Engineer: How does a binder grip a site where greasy and aromatic side chains lie among charges of both signs? That is the problem on sarcosine oxidase subunit gamma from Paracoccaceae, and our starting point is a 65-residue helical minibinder.

Target sequence: MTRRGGNCVPSLIAKTPLAGHWPETHGDLTLSEVALDRITSVAPFAGQDAALAQALKPLGLTMPAPGRFTEQGGAALVWTGRDQAFLIGPPLETAAAALTDQSDGWACLRLEGPGMADALARLVPLDLRAQAFPPGTVARTALGHINCILLRRAAAFEILVFRSMSRSAHAELAEAMKRLAARAAVQ

Starting binder: GKELTLDDLEDIEEKMYDEIRAEVKKKKDPEGKLSPQEFTDVTWDPMMELQKSYAFYRELIKRQQ

A model of the two together, with the target as the first chain:
């Protein structure tokens, strides 16, 4: 890695000069960063579930069941724990829930391609096969030693980590992708 | 003096997350009986609190830019 003008892209990917701006590809897997616009933590107050549901109707969203996310038109509600979800995209105003801005607290990495579950298998202590972890599934889990929120979409995993851990998360993912590509090349 | 960068803050936060993990391990799972997933679950809240504690310093560093 050169330390000159070619490594002026950022802070997230200190170990490669091309990181952070372009999709990073190893074998058949692609890693990219997802720009999250607004993240609001939504925690309904006791007895306020119906009022919250009414406030969410204009967004076309419902509070997710544990371990799930719901989405409509680029807006999403992602389960993040007992009686809590992240609203990604639009703002929300309501007296029915505690609302906390989380927009600067998280980074999101997207892993896609055949073998994406295999790449994560050594990092994530969950069964990530599509039958066990189908699209629409969310887990609070680990990526190696890094706490993350893992989402399964139809053709990708999205991995939310604390913003300060994003460099380390990238390094773990890139290494896993390289290992998988190296194994495929030997076979 | 050297100015504190976002990279410096992230390095400090990473070390503190490791320390939280070590403290939770010692306090809640000294025998190593929790699964990796169960261990992640018990570290979640203390790590969220650390993240919130450093939000102020992240904003301060950004404004120096």

Analyst: It has to cover the nonpolar surface without stranding polar groups. All structures and outcomes here are computed, not measured. Binder helix 1 lies along the target helix bearing Ser164 and Met165, while helix 2 crosses target strands around Thr141, Asn147 and Phe162. Each binder mutation is compared with the working design, the best so far.

Engineer: What does T43D do, on helix 2?

Analyst: It is predicted to be tolerated, with no real gain. Threonine and aspartate both hydrogen-bond to target Asn147, so the same job gets done. Thr43 stays.

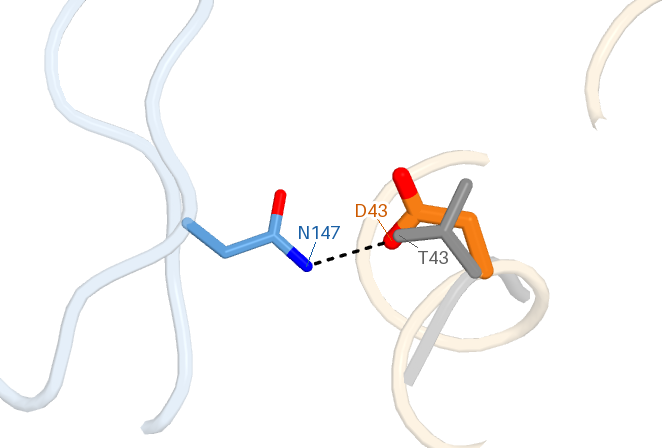
T43D beside target Asn147, with the old side chain gray, the new one orange and target residues blue. Each close-up shows one of several predicted models, with close polar atoms joined by dashes; a bond that most other predictions lack is treated as absent in the text.

Engineer: And E14D, on helix 1?

Analyst: Predicted binding is about the same. Glu14 touches target Met165 and hydrogen-bonds to Ser168, while the shorter aspartate bonds to Ser164 instead. The trade appears even, and Glu14 stays.

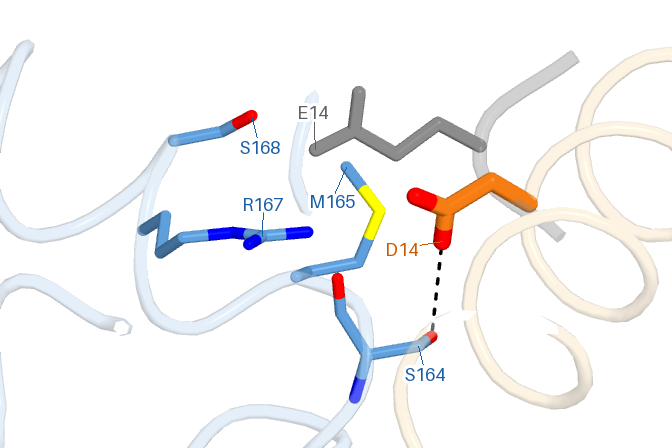
E14D with target Ser164, Met165, Arg167 and Ser168.

Engineer: What about Q37F, early in helix 2?

Analyst: The calculation disfavors it. Gln37 rests against target Leu126 and hydrogen-bonds to Thr141 and the Arg140 backbone. Phenylalanine touches target Pro125 and Thr141 but cannot make those bonds, and the binder shifts, losing contacts on helix 1 too.

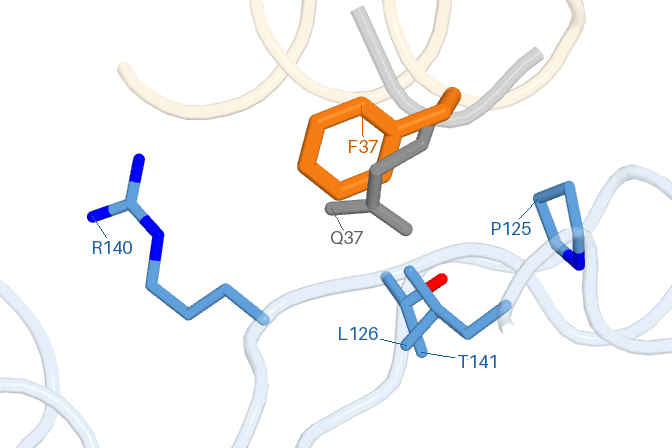
Q37F with target Pro125, Leu126, Arg140 and Thr141.

Engineer: K62R, near the binder's C-terminus?

Analyst: Predicted binding hardly changes. Lys62 forms a salt bridge with target Asp104, whereas arginine sits near the like-charged target Arg163. That sounds costly, but little difference shows. Lys62 stays.

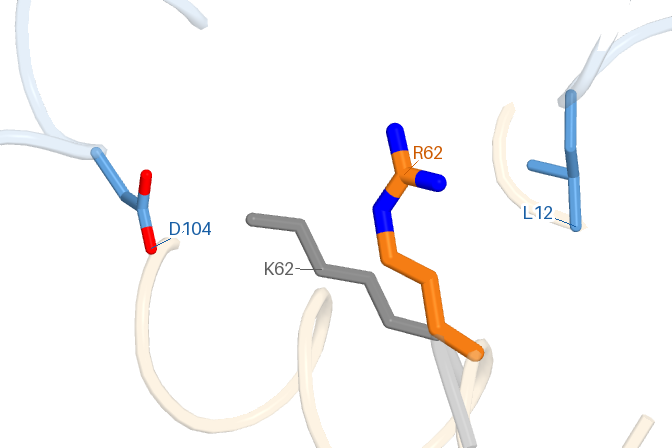
K62R with target Leu12 and Asp104.

Engineer: How does D41Y fare, on helix 2?

Analyst: Predicted binding is weaker. Asp41 only grazes target Arg140, while tyrosine lies against it. The added contact doesn't explain the loss, though removing a negative charge near that arginine may matter.

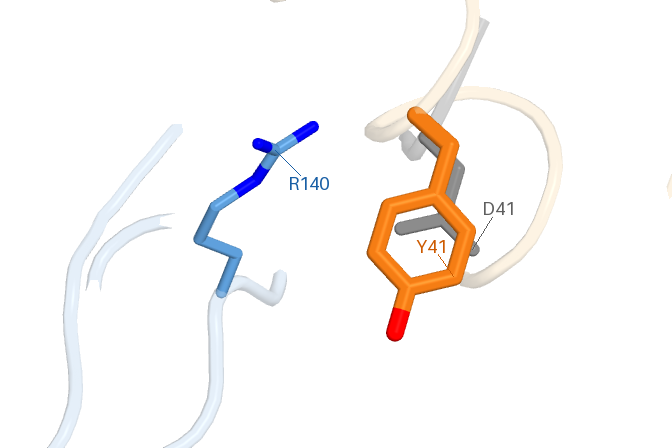
D41Y beside target Arg140.

Engineer: And K62H?

Analyst: The calculation is indifferent to it. Histidine gives up the bridge to target Asp104 and just brushes target Lys15, suggesting that the bridge contributes little. The working design is unchanged.

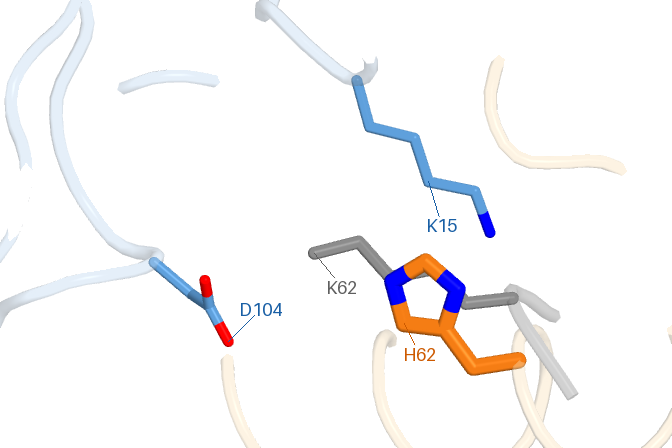
K62H with target Lys15 and Asp104.

Engineer: What happens with Q37S?

Analyst: It is predicted to be damaging. Serine is polar but seems too short, scarcely reaching target Leu126, Arg140 and Thr141. A new salt bridge from binder Asp41 to target Arg140 does not compensate.

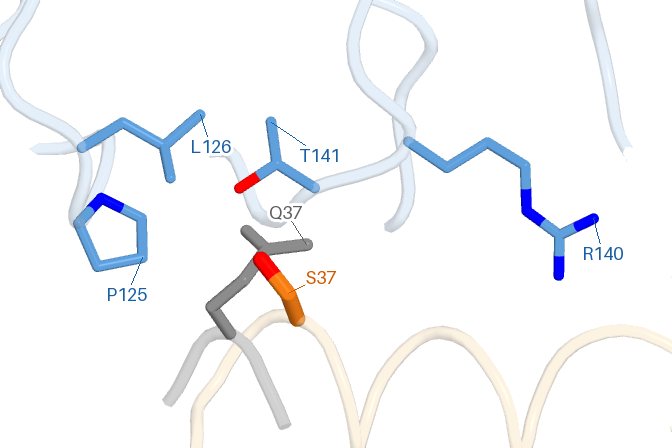
Q37S with target Pro125, Leu126, Arg140 and Thr141.

Engineer: And Q37D?

Analyst: Predicted binding is weaker. Aspartate keeps the hydrogen bond to target Thr141 but loses the Leu126 contact and the bond to the Arg140 backbone. Like phenylalanine, its side chain has no hydrogen to donate. Glutamine probably suits this spot by combining reach with a donor, so it stays.

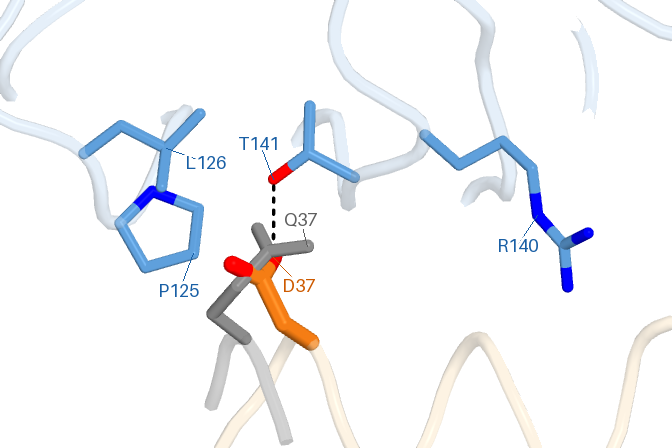
Q37D with target Pro125, Leu126, Arg140 and Thr141.

Engineer: What does K62S do?

Analyst: It is predicted to be tolerated. Serine makes no lasting target contact, which again suggests that the bridge to target Asp104 is dispensable. With nothing gained, Lys62 remains.

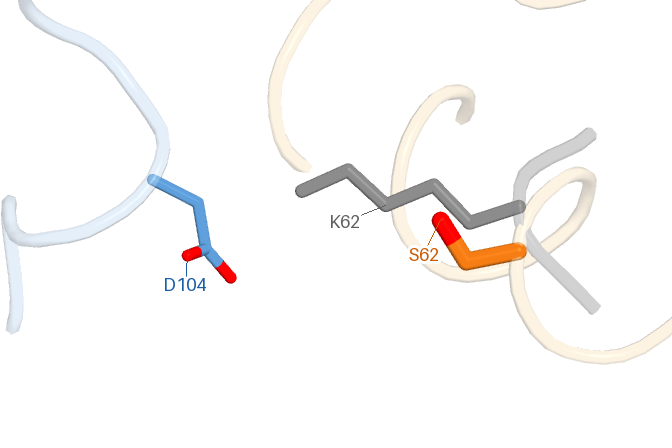
K62S near target Asp104.

Engineer: What about E14R?

Analyst: Predicted binding is stronger, and this becomes the working design. Arginine keeps the contact with target Met165 and exchanges the Ser168 hydrogen bond for one to the Ser164 backbone. Its long chain and donor tip may let it do both, which neither acid does. Binder Tyr17 also gains a bond to the target His145 backbone, but that appears with K62S too, without benefit.

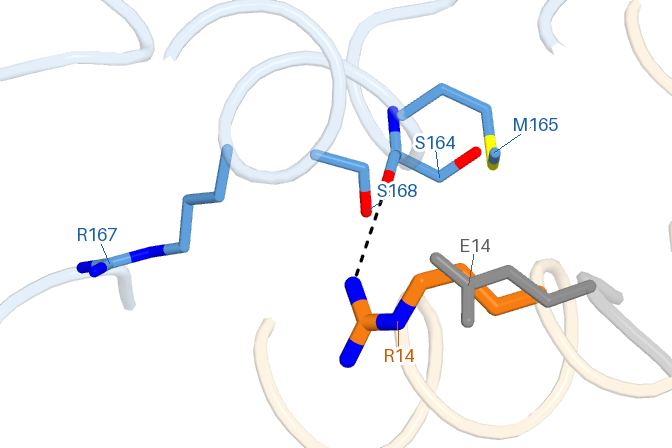
E14R with target Ser164, Met165, Arg167 and Ser168.

Engineer: R58E, late in helix 2?

Analyst: The calculation strongly disfavors it. Arg58 lies against target Asp104 and hydrogen-bonds to its backbone. Glutamate hardly reaches that residue or target Arg163, and binder Thr40 loses touch with target Ala142. Lost contact and repulsion from the aspartate are plausible causes. Arg58 stays.

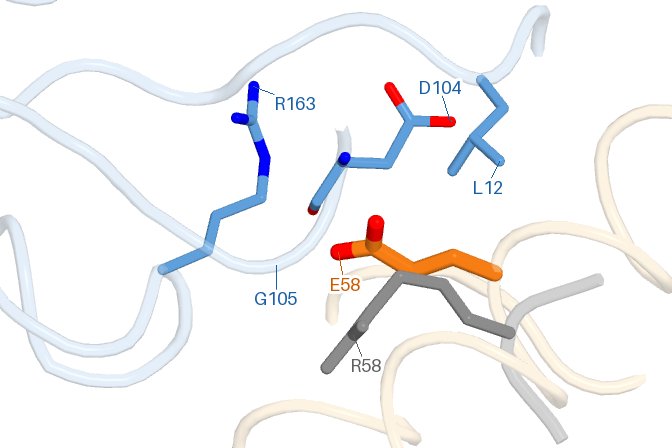
R58E with target Leu12, Asp104, Gly105 and Arg163.

Engineer: And E10S, on helix 1?

Analyst: Predicted binding is essentially unchanged. In the working design, Glu10 touches target Ser164 and forms a salt bridge with Arg163. Serine keeps only the Ser164 contact, so this bridge also seems to add little. Glu10 stays.

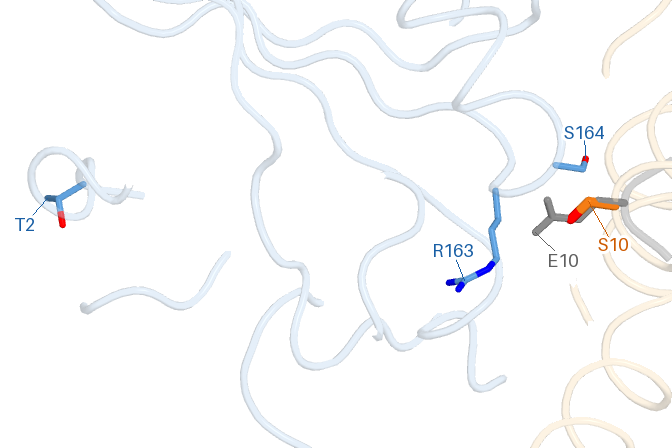
E10S with target Thr2, Arg163 and Ser164.

Engineer: How about D18Y, further along that helix?

Analyst: It is predicted to be advantageous. Asp18 has no consistent partner, whereas tyrosine settles against target Met165. Aromatic rings pair well with methionine, and covering that side chain likely explains the gain. Tyr18 joins Arg14 in the working design.

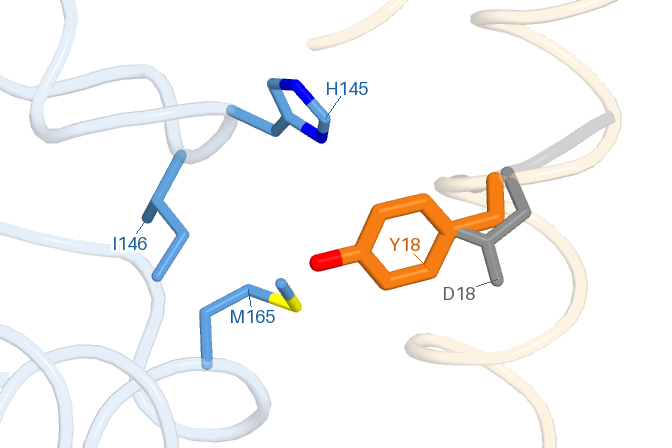
D18Y with target His145, Ile146 and Met165.

Engineer: What does R58Y do?

Analyst: The calculation favors it, and it is carried forward. In the current working design, Arg58 sits against target Arg163, positive beside positive. Tyrosine contacts target Asp104, Gly105 and Arg163, and binder Gln51 gains a hydrogen bond to target Gln102. A neutral ring probably fits between these opposite charges because it repels neither, unlike arginine or glutamate.

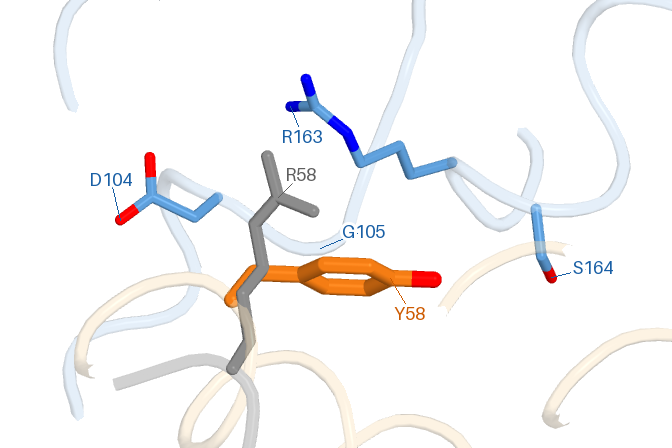
R58Y with target Asp104, Gly105, Arg163 and Ser164.

Engineer: And Q51M, midway along helix 2?

Analyst: Predicted binding is weaker. Methionine keeps glutamine's contacts with target Trp106 and Phe162 but cannot hydrogen-bond to Gln102 or the Gly105 backbone. Binder Met48 also loses target Phe162. Despite its aromatic neighbors, this position appears to need a polar tip, and Gln51 stays.

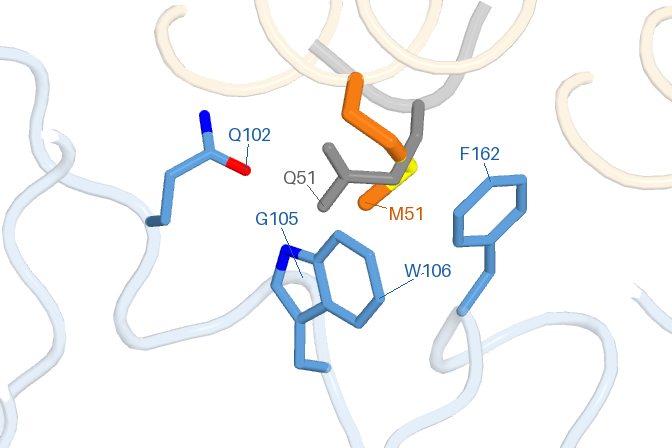
Q51M with target Gln102, Gly105, Trp106 and Phe162.

Engineer: P36V, at the start of helix 2?

Analyst: The calculation shows no real preference. Proline and valine, both small and nonpolar, each rest on target Pro125. Pro36 stays.

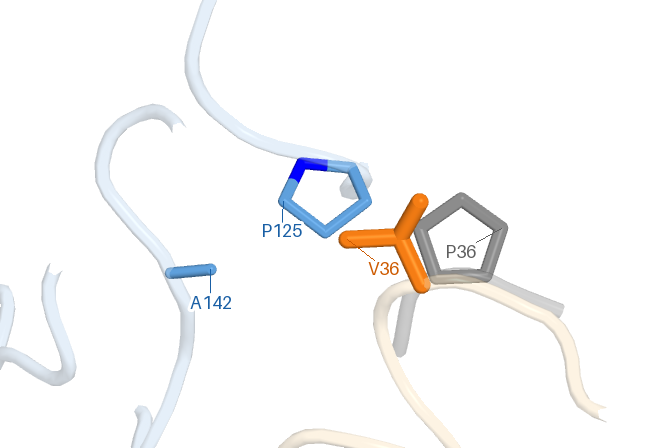
P36V with target Pro125 and Ala142.

Engineer: What about K52R, on the same helix?

Analyst: Predicted binding stays level. Lysine skims target Gln102, and arginine skims that residue and Thr100. Neither engages firmly, and Lys52 is kept.

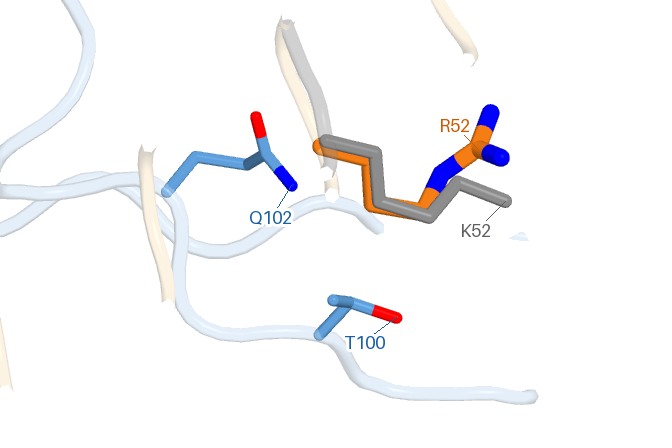
K52R with target Thr100 and Gln102.

Engineer: And T40V, also on helix 2?

Analyst: It is predicted to be tolerated, without improving anything. Valine has nearly threonine's shape and touches the same target residues, Thr141 and Ala142, so the hydroxyl seems unnecessary. Thr40 stays.

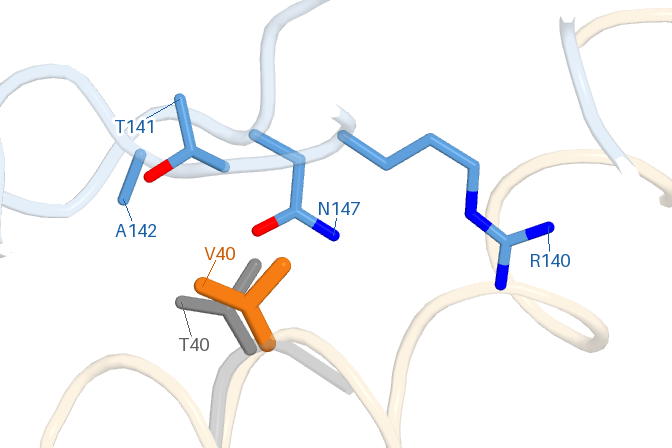
T40V with target Arg140, Thr141, Ala142 and Asn147.

Engineer: Which design is best overall?

Analyst: The one carrying E14R, D18Y and R58Y. Its predicted binding is much stronger than the starting design's, and its interface is modelled with confidence.

Final binder: GKELTLDDLEDIERKMYYEIRAEVKKKKDPEGKLSPQEFTDVTWDPMMELQKSYAFYYELIKRQQ

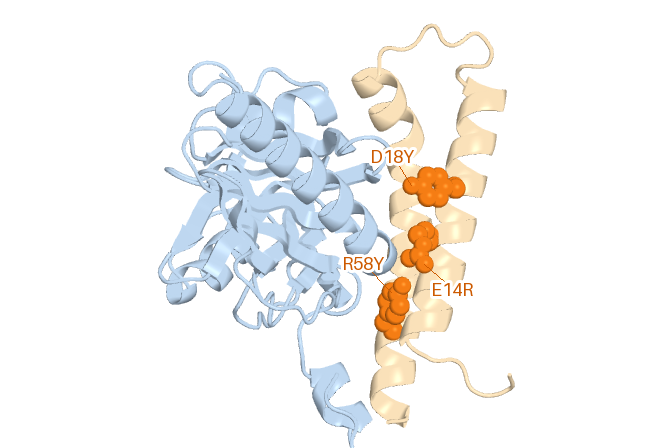
The final complex, with the target pale blue, the binder pale orange and side chains that differ from the start as orange spheres.

Engineer: So what does this target want from a binder?

Analyst: The predictions favor a nonpolar center with well-placed hydrogen bonds around it. Binder Tyr17, Met47 and Met48 cover target Phe162, and binder Trp44 lies over target Asn147 to Ile149, though no mutation tests these positions. Glutamine is preferred at binder positions 37 and 51, where it reaches the target backbone. Beside target Met165, the calculation favors a long hydrogen-bond donor, arginine, at position 14 and an aromatic ring at 18. Between target Asp104 and Arg163, it favors neutral tyrosine at 58.

Binder positions 10, 36, 40, 43, 52 and 62 accept the substitutions tried, and the salt bridges at 10 and 62 appear optional. The predictions argue against shortening Gln37, making position 37 or 51 nonpolar, replacing Asp41 with tyrosine and, most strongly, putting glutamate at 58.